Q: The target is cytidine deaminase from the Terrabacteria group, and the binder is a nanobody. Both chains are numbered sequentially, not by an antibody scheme.
Target sequence: MTQLSDTELLQAARDAATRAYAPYSSFPVGAALVSADGTLYTGCNVENAAYGEAICAERNAVTTMIAAGSPPRLSAVAVVGLKAAPCWPCGACRQVLREFHCERVIVEDPDGNPVSLAFDDLLPNSFGPDALEGK
Starting nanobody, the first baseline: QVQLQESGGGLVQAGGSLRLSCAASGTTISNRIVGWYRQAPGKEREFVATIGIRGGTFYADSVKGRFTISRDNAKNTVYLQMNSLKPEDTAVYYCAVDTMFSRYFDYWGQGTQVTVSS

In silico complex, binder last:
């Protein structure tokens, strides 16, 4: 059984980002996730003129995993934005990943090297207006 | 407005130590990922360290074992303790905070100069 390295996961996410539909932000994002059974799935962001209809790369990858019949549990997700690094999941994507018990998140530094945190390190200590930005 | 202010930089001899601070206003950092980055003259900005919401950390290989990132949520501040400094650590150091609303933006400080002489 071969476990993909963080670098290999980031490369898969980078490859997926090249297929993104991001005409409004010009910020293609890709994601590569590993389900609990070790299977790799990828996704990319798919934007929409009505911004509430946009689908983030992580959600796209999760829906691909589920549609393929995978068990509904993640172990890790790697995320690559082609215009900036690091590219951490947004709050909405963190909720999606939480639903499927994601354990670890991997992103790139500006030089393309892996940076990772346990998924719990992306979760706010409380959920409320302050967790969503001080507006 | 969200503002980040770095401080604690300065001139230090090789082998010395400095502690940088990044004080945030206009937002609370307790629910944010915070990172330190640096940029030497004529070079691209590079990653130094990051700290997650629950205290997990990750360091660039070039600083592992010498630098420690920490946070004090009561003071809305993140620190970078820099030990065993080398001339190669000379740079402007910036802190950055993620935004949960959009991955397209990070908030960045103005930077603080660290100069390590041999």
């Amino acid at each position: 059984m071969t476990q993909l390295s963080d670098t290999e996961l980031l490369q898969a996410a980078r490859d997926a980002a090249t297929r993104a539909y991001a005409p409004y932000s010009s910020f293609p994002v890709g994601a590569a996730l590993v389900s609990a059974d070790g299977t790799l799935y990828t996704g990319c962001n798919v934007e929409n003129a009505a911004y509430g209809e946009a689908i983030c790369a992580e959600r796209n990858a999760v829906t691909t995993m589920i549609a393929a019949g995978s068990p509904p549990r993640l172990s890790a997700v790697a995320v690559v934005g082609l215009k900036a690094a690091p590219c951490w999941p947004c709050g909405a994507c963190r909720q999606v990943l939480r639903e499927f018990h994601c354990e670890r998140v991997i992103v790139e530094d500006p030089d393309g090297n892996p940076v990772s945190l346990a998924f719990d390190d992306l979760l706010p200590n409380s959920f409320g207006p302050d967790a969503l930005e001080g507006k | 407005q969200v503002q980040l202010q770095e401080s604690g930089g300065g001139l230090v001899q090789a082998g010395g130590s400095l502690r940088l601070s990044c004080a945030a206003s206009g937002t609370t950092i307790s629910n944010r990922i915070v990172g330190w980055y640096r940029q030497a003259p004529g070079k691209e900005r590079e990653f130094v360290a990051t700290i997650g919401i629950r205290g997990g950390t990750f360091y660039a290989d070039s600083v592992k074992g010498r630098f420690t990132i920490s946070r004090d949520n009561a003071k809305n501040t993140v620190y970078l303790q820099m030990n065993s400094l080398k001339p190669e650590d000379t740079a402007v150091y910036y802190c950055a905070v993620d935004t949960m609303f959009s991955r397209y933006f990070d908030y960045w400080g103005q930077g603080t100069q660290v100069t390590v002489s041999s």
Structures and outcomes here are all computed, so experiments might show something different. The first variant is D98T+F101G, both in CDR3. In the baseline, D98 forms a salt bridge with the target's R94, while F101 packs against L132 and E133 near the target's C-terminal end. Is this variant likely to gain or lose affinity for the target?

A: It is likely to gain affinity, and by a large margin in the predictions. T98 gives up the salt bridge and only grazes W88. G101, though, pairs backbone to backbone with the target's G91, a role M100 held before. Next door, the backbone of S102 now hydrogen-bonds to R94, and R103 gains hydrogen bonds to W88's backbone. A plausible reading is that glycine, having no side chain, lets the loop lie closer to the target. The two edits came together, so neither can take the credit alone. T98 and G101 carry forward into the baseline.

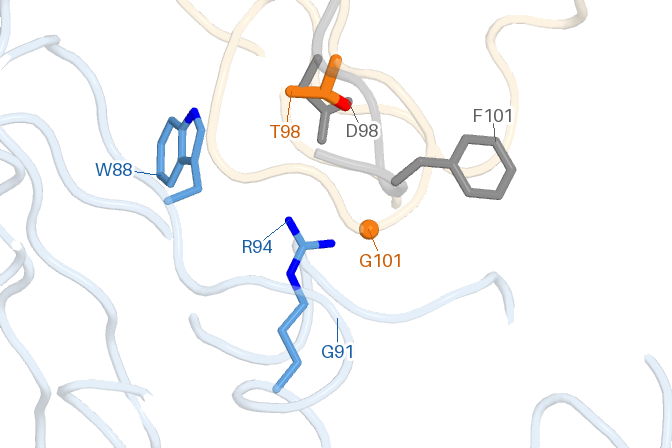
D98T and F101G in close-up, with the old side chains gray, the new ones orange and the target's W88, G91 and R94 blue; the old binder is laid onto the new pose. The close-ups each come from a single predicted structure, whose polar contacts are dashed; some don't hold up in repeat predictions, and the text doesn't count them.

Q: Next is G52H+G55K+F105I. G52 and G55 are in CDR2: G52 makes only slight contact with the target's L117 and D121, while G55's backbone hydrogen-bonds to D121. F105, in CDR3, packs on P86 in a target loop. Is the interaction likely to be reinforced?

A: No, it is likely undermined, and severely. The model finds no binding pose it trusts for this variant, so there are no new contacts to read. One possible factor is that isoleucine is not aromatic and cannot offer P86 the flat ring face that phenylalanine does. The two glycine edits may matter just as much. The baseline stays as it was.

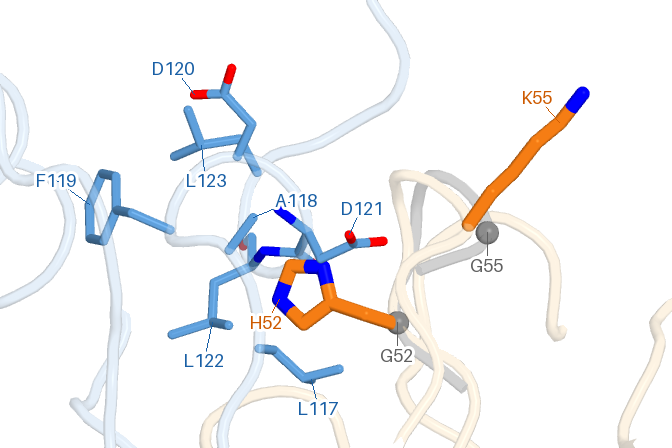
G52H and G55K beside the target's L117 to L123, with the variant laid onto the earlier design's pose.

Q: Could you say whether R54N+G56Y, both in CDR2, is a favourable change for binding? R54's side chain hydrogen-bonds to the backbone of D120, L123 and P124 and packs on D120 and D121. Its own backbone also hydrogen-bonds to D121, as does that of G56.

A: Unfavourable, by a wide margin in the predictions. Again the model commits to no pose, so the fate of each contact is unknown. Asparagine is shorter than arginine and carries no positive charge, so it probably suits the acidic pair D120 and D121 less well. The tyrosine arrived at the same time, and its share of the harm can't be separated. The baseline is unchanged.

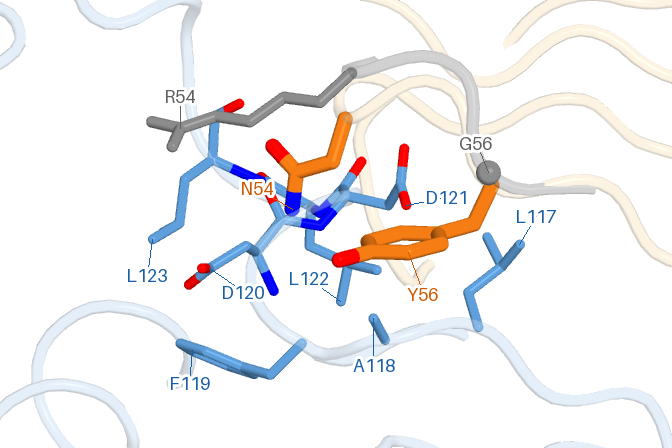
R54N and G56Y beside the target's D120, D121 and neighbouring residues, with the variant laid onto the earlier design's pose.

Q: How is binding affected by F58Y+G101L? F58, in CDR2, packs on P114, V115 and S116. G101 is the CDR3 glycine whose backbone pairs with G91.

A: Negatively, and the predicted loss is large. That is surprising from the contacts alone. Y58 keeps all three neighbours and adds a hydrogen bond to P114's backbone. L101 keeps the pairing with G91 and also packs on G91 and P124. Even I33 and R103 each pick up a contact, with L117 and P89. Nothing in this list explains the drop, so extra contacts are no guarantee of a better design. F58 and G101 stay.

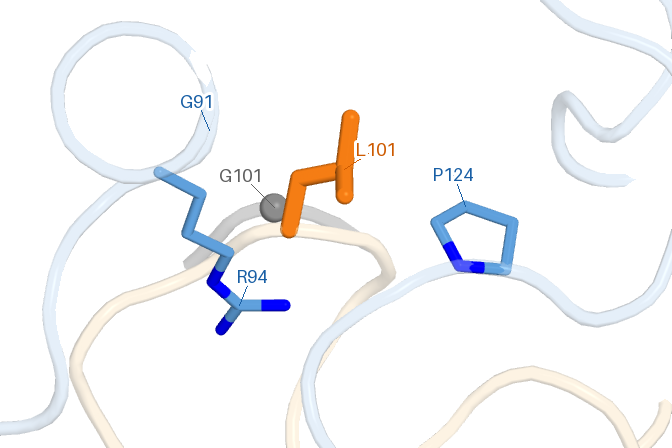
G101L in close-up, with the target's G91, R94 and P124.

Q: Is N31S+G52Y+R103I predicted to bind less well than the baseline? N31, in CDR1, packs on P124, and its side chain hydrogen-bonds to N125's backbone. G52 has its slight contact with L117 and D121. R103, in CDR3, forms a salt bridge with E58, packs on C87, W88 and C90, and hydrogen-bonds to W88's backbone through both its side chain and its own backbone.

A: Yes, the prediction is far weaker binding, and the model offers no dependable pose. Isoleucine has no charge to pair with E58 and no polar group for W88's backbone, which probably hurts at such a well-connected position. With three edits made together, that remains an inference. None of them is kept.

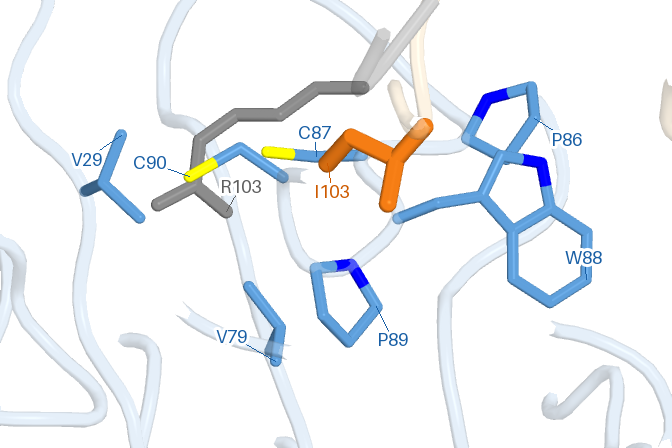
R103I near the target's V29, V79 and the stretch from P86 to C90, with the variant laid onto the earlier design's pose.

Q: Is the S102G+Y104F variant likely to gain or lose affinity? Both are in CDR3. S102 hydrogen-bonds to R94 through its backbone, and Y104's ring packs on F27, A84 and C87.

A: It is likely to gain affinity. The predicted contacts are the same as before: G102 keeps its backbone hydrogen bond and F104 the same three neighbours. The difference at 104 is the lost hydroxyl, and a purely nonpolar ring may be more at home among those residues. How much each edit contributes is unknown. G102 and F104 join the baseline.

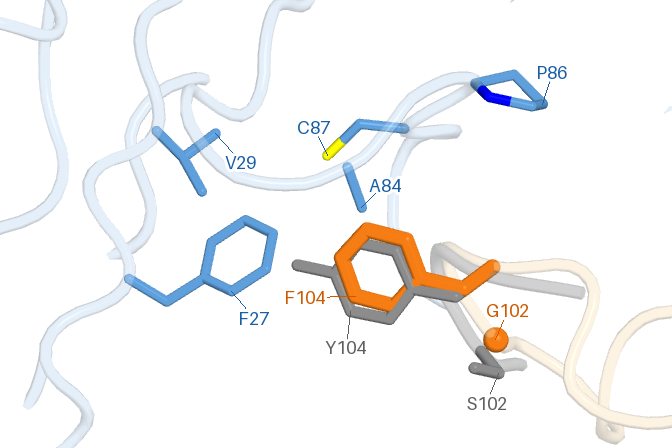
S102G and Y104F in close-up, with the target's F27, V29, A84, P86 and C87.

Q: Is the interaction likely to be reinforced by T57I+F105L? T57, in CDR2, makes marginal contact with L117, and F105 packs on P86.

A: No, it is likely undermined, and badly. No trustworthy pose emerges. Leucine is greasy enough for P86 but not aromatic, and the earlier variant with isoleucine at 105 also fared very poorly. Both carried other edits, so the case for an aromatic ring here is suggestive, not settled. The baseline keeps T57 and F105.

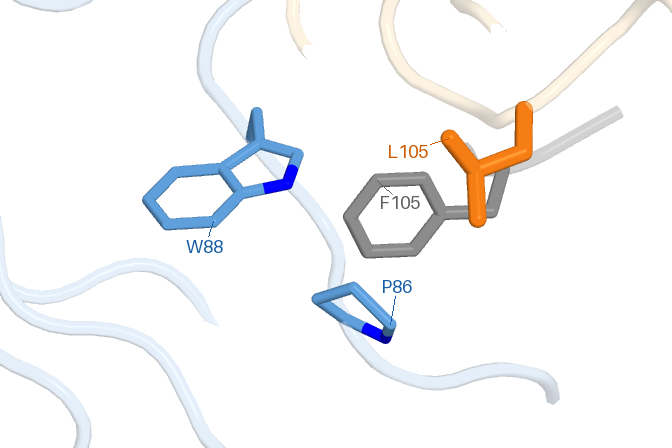
F105L in close-up, with the target's P86 and W88.

Q: Is F58G+F104W a favourable change? F58 packs on P114, V115 and S116, and F104 on F27, A84 and C87.

A: Unfavourable, with a large predicted loss. G58 is left with only faint contact with S116 and L117, while W104 holds on to F27 but loses A84 and C87. Elsewhere, R54 drops its hydrogen bond to L123's backbone. Tryptophan is bulkier than phenylalanine and may simply not fit the same space. The variant doesn't show which edit costs more, and both are dropped.

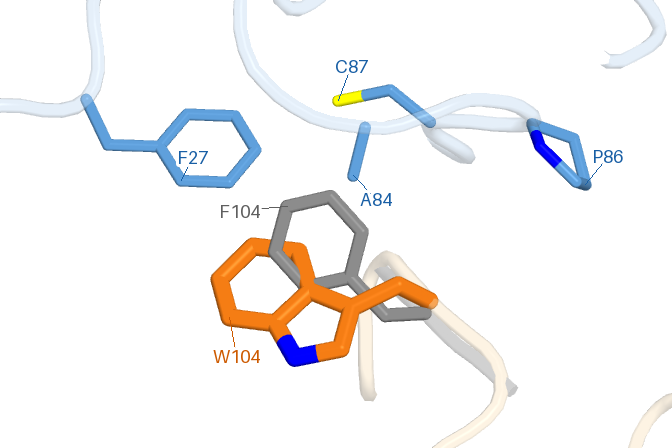
F104W in close-up, with the target's F27, A84, P86 and C87.

Q: How is binding affected by T50I+G102Q? T50, in CDR2, packs on L117, and G102's backbone hydrogen-bonds to R94.

A: Negatively, and strongly so in the predictions. I50 packs on W88 instead of L117, while Q102 keeps the backbone hydrogen bond. I33 gains L117, I53 gains a backbone hydrogen bond to D121 and R103 gains P89, but R54 again loses L123's backbone. That mixed balance doesn't account for so large a drop. T50 and G102 remain.

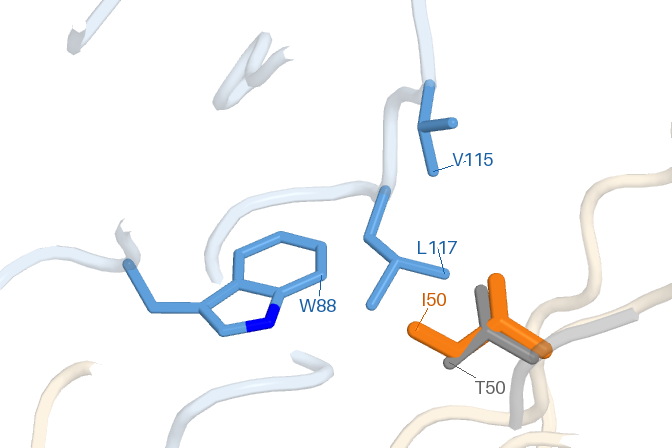
T50I in close-up, with the target's W88, V115 and L117.

Q: Is G52T+I53V+G56T, all in CDR2, predicted to bind less well than the baseline? G52 has its slight contact with L117 and D121. I53 pairs backbone to backbone with D121 and packs on D121, L122, L123 and P124. G56's backbone hydrogen-bonds to D121.

A: Yes, a large loss is predicted, and the model settles on no pose. Valine is a smaller nonpolar side chain than isoleucine, so it likely covers less of L122, L123 and P124. The two threonines also put side chains where there were none, and the three effects can't be told apart. The baseline stands.

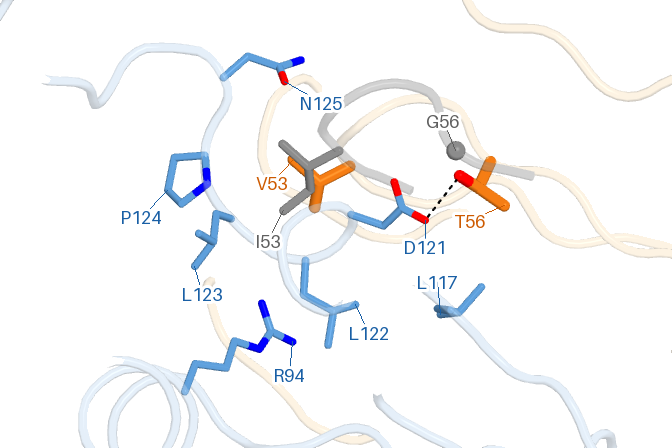
I53V and G56T in close-up, with the target's R94, L117 and the stretch from D121 to N125.

Q: Is N31P+G102L likely to gain or lose affinity? N31 packs on P124 and its side chain hydrogen-bonds to N125's backbone, while G102's backbone hydrogen-bonds to R94.

A: It is likely to lose a great deal of affinity. The binding pose is too uncertain to read. Proline's side chain has no polar group, so it cannot replace asparagine's hydrogen bond to N125, a likely part of the problem. Leucine at 102 may add to it. Neither edit carries forward.

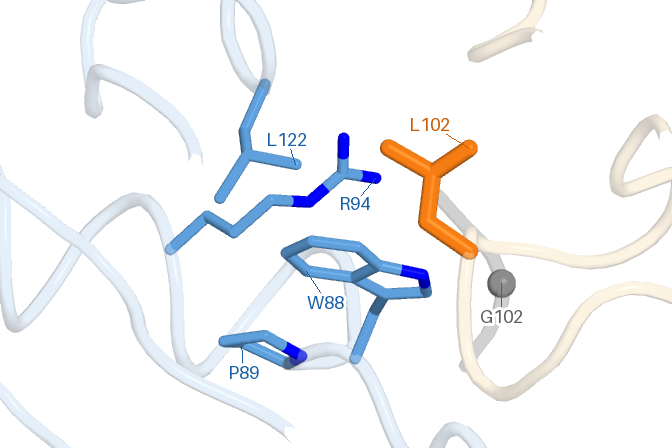
G102L in close-up, with the target's W88, P89, R94 and L122.

Q: Is the interaction likely to be reinforced by N31S+R54N? N31 contacts P124 and N125 as before. R54 hydrogen-bonds to the backbone of D120, L123 and P124, packs on D120 and D121, and hydrogen-bonds to D121 through its own backbone.

A: No, it is likely undermined, though less drastically than in many of the variants above. This time there is a pose to read. S31 has no lasting contact with the target. N54 keeps the hydrogen bonds to D120's backbone and to D121, and still packs on D121, but loses those to L123 and P124. Both replacements are shorter, so they probably reach less of the target. The baseline keeps N31 and R54.

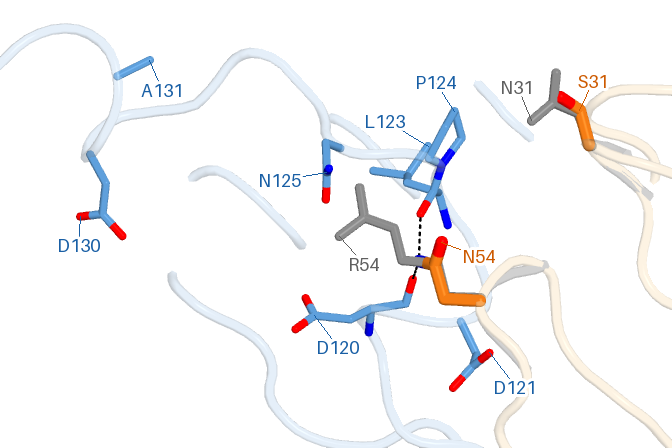
N31S and R54N in close-up, with the target's D120, D121, L123 to N125, D130 and A131.

Q: Could you say whether G52R+G101D is favourable? G52, in CDR2, only lightly contacts L117 and D121, and G101, in CDR3, pairs with G91 through its backbone.

A: Unfavourable, with a very large predicted loss and no reliable pose. Both edits replace a glycine with a larger, charged residue, and there may be no room for one at either place. Which does more damage is unknown. Both glycines stay.

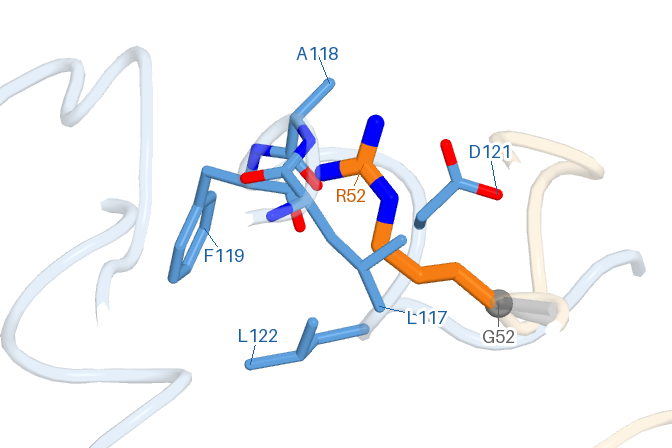
G52R near the target's L117 to F119, D121 and L122, with the variant laid onto the earlier design's pose.

Q: How is binding affected by F58A+T99D+M100E? F58 packs on P114, V115 and S116. In CDR3, T99 has no lasting contact with the target, and M100 packs on E133.

A: Positively, according to the predictions. The contacts don't say why. A58 only skims V115, S116 and L117, and neither D99 nor E100 holds a steady contact. T50 now packs on W88, but E46 in the framework sits near D111, which has the same negative charge. The gain belongs to the set of three, not to any one edit. A58, D99 and E100 enter the baseline.

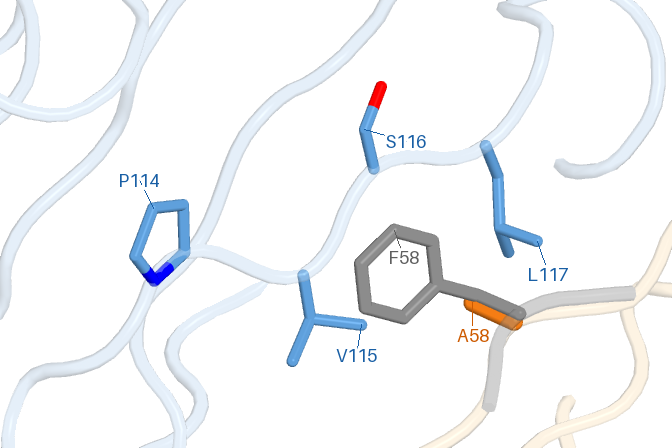
F58A in close-up, with the target's P114, V115, S116 and L117.

Q: Is G52R+R54E predicted to bind less well than the baseline? G52 still has only its slight contact with L117 and D121. R54 keeps its hydrogen bonds to D120, D121, L123 and P124, and now packs on L123 as well as the two aspartates.

A: Yes, the model predicts a large loss, and it gives no firm pose. Glutamate reverses the charge at 54, so it would probably be repelled by D120 and D121. Arginine at 52 was also in an earlier variant that did very badly, so it may share the blame. The baseline is unaltered.

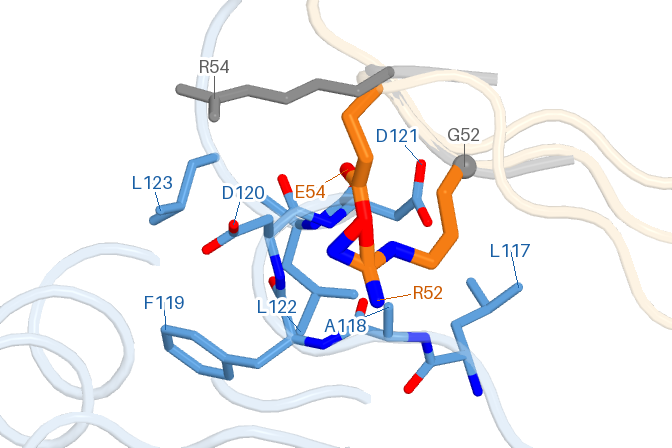
G52R and R54E beside the target's L117 to L123, with the variant laid onto the earlier design's pose.

Q: Is I53V+A58L likely to gain or lose affinity? I53 pairs with D121's backbone and packs on L122, L123 and P124. A58 skims V115, S116 and L117.

A: It is likely to lose affinity, and heavily. The pose can't be trusted. As before, valine offers less nonpolar surface than isoleucine to L122, L123 and P124, which may weaken that patch. Leucine at 58 could be equally to blame. I53 and A58 stay.

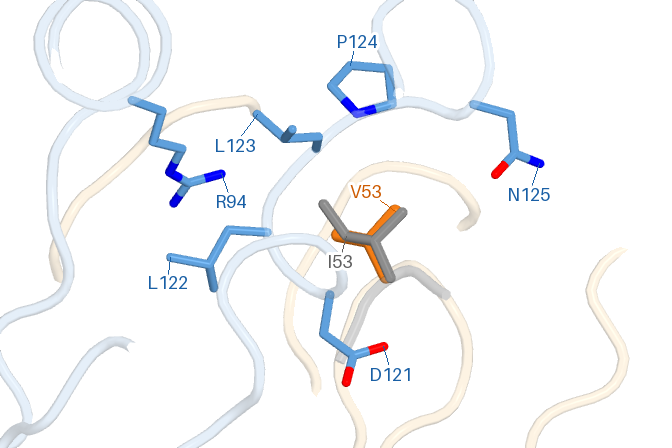
I53V in close-up, with the target's R94 and the stretch from D121 to N125.

Q: Is the interaction likely to be reinforced by S30M+G56K? S30, in CDR1, hydrogen-bonds to N125 through its backbone, and G56, in CDR2, does the same to D121.

A: No, it is likely undermined, though not among the worst losses. Both backbone hydrogen bonds survive, and K56 also packs on D121, its opposite in charge. G52 and I53 gain backbone hydrogen bonds to D121, and E46 moves away from D111. Against that, T50 loses W88 and R54 stops packing on D120. The contacts point both ways and don't settle the reason. Neither edit is kept.

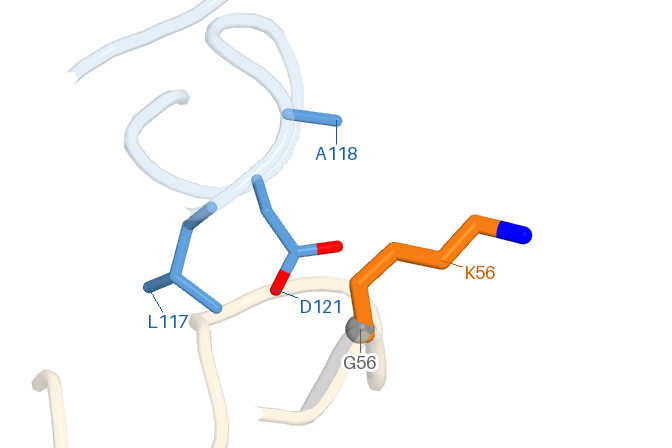
G56K in close-up, with the target's L117, A118 and D121.

Q: Is G55I+R103N a favourable change? G55's backbone hydrogen-bonds to D121. R103 has its salt bridge with E58, its packing on C87, W88 and C90, and its hydrogen bonds to W88's backbone.

A: Unfavourable, with a large predicted loss and no pose to rely on. Asparagine is polar but uncharged, so it cannot form the salt bridge with E58. Isoleucine had the same shortcoming at 103 and also did very badly. G55I clouds the comparison here, so the charge remains a likely reason, not a proven one. The baseline is kept.

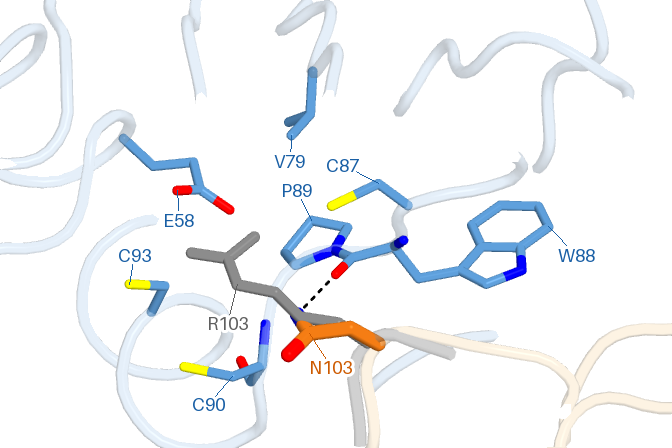
R103N in close-up, with the target's E58, V79, C87 to C90 and C93.

Q: Which design is best overall?

A: The baseline that took in F58A+T99D+M100E, on top of D98T+F101G and S102G+Y104F. It is predicted to bind far better than the starting nanobody.
Final nanobody: QVQLQESGGGLVQAGGSLRLSCAASGTTISNRIVGWYRQAPGKEREFVATIGIRGGTAYADSVKGRFTISRDNAKNTVYLQMNSLKPEDTAVYYCAVTDEGGRFFDYWGQGTQVTVSS

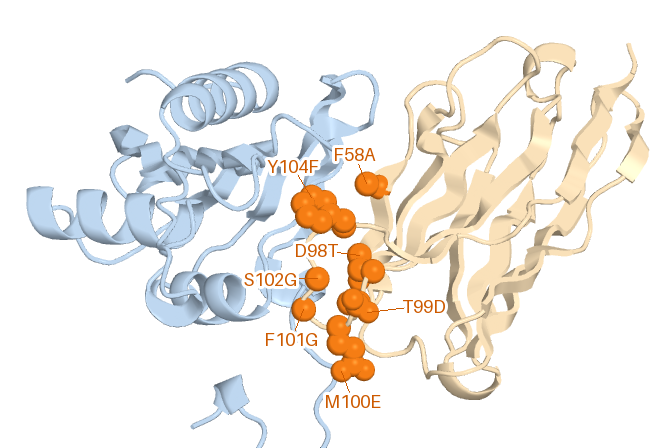
The whole final complex, with the target pale blue, the binder pale orange and the side chains that differ from the start shown as orange spheres.

Q: What, then, does this target want from a binder?

A: The predictions favor a CDR3 that lies close to the target's loop from A84 to G91. R103 is its centre: a positive side chain that can pair with E58 and also hydrogen-bond to W88's backbone. Nonpolar aromatic rings suit the positions after it, with phenylalanine at 104 against F27, A84 and C87, and at 105 against P86. Just before it, glycine at 101 and 102 is favored, where the backbone meets G91 and R94. The variants that put larger residues in place of those glycines come out far worse, even when the backbone hydrogen bonds survive.

The other half is the stretch from D120 to N125, held by CDR1 and CDR2. Position 54 appears to want a long, positive side chain near the two aspartates, 53 a nonpolar one as large as isoleucine, and 31 an asparagine that can reach N125's backbone. Glycines at 52, 55 and 56 are best left alone, since every variant that replaces one is predicted to be worse. At 58, alanine sits in the best design, while tyrosine, glycine and leucine appear only in variants that fall far behind.

What to avoid is negative charge facing D120 and D121, bulk at the glycines, and loss of the charge at 103. Contact counts alone are also a poor guide, because some variants that gain contacts are still predicted to lose a great deal of affinity. Every variant combines edits, so these are leanings about single positions, each worth testing alone.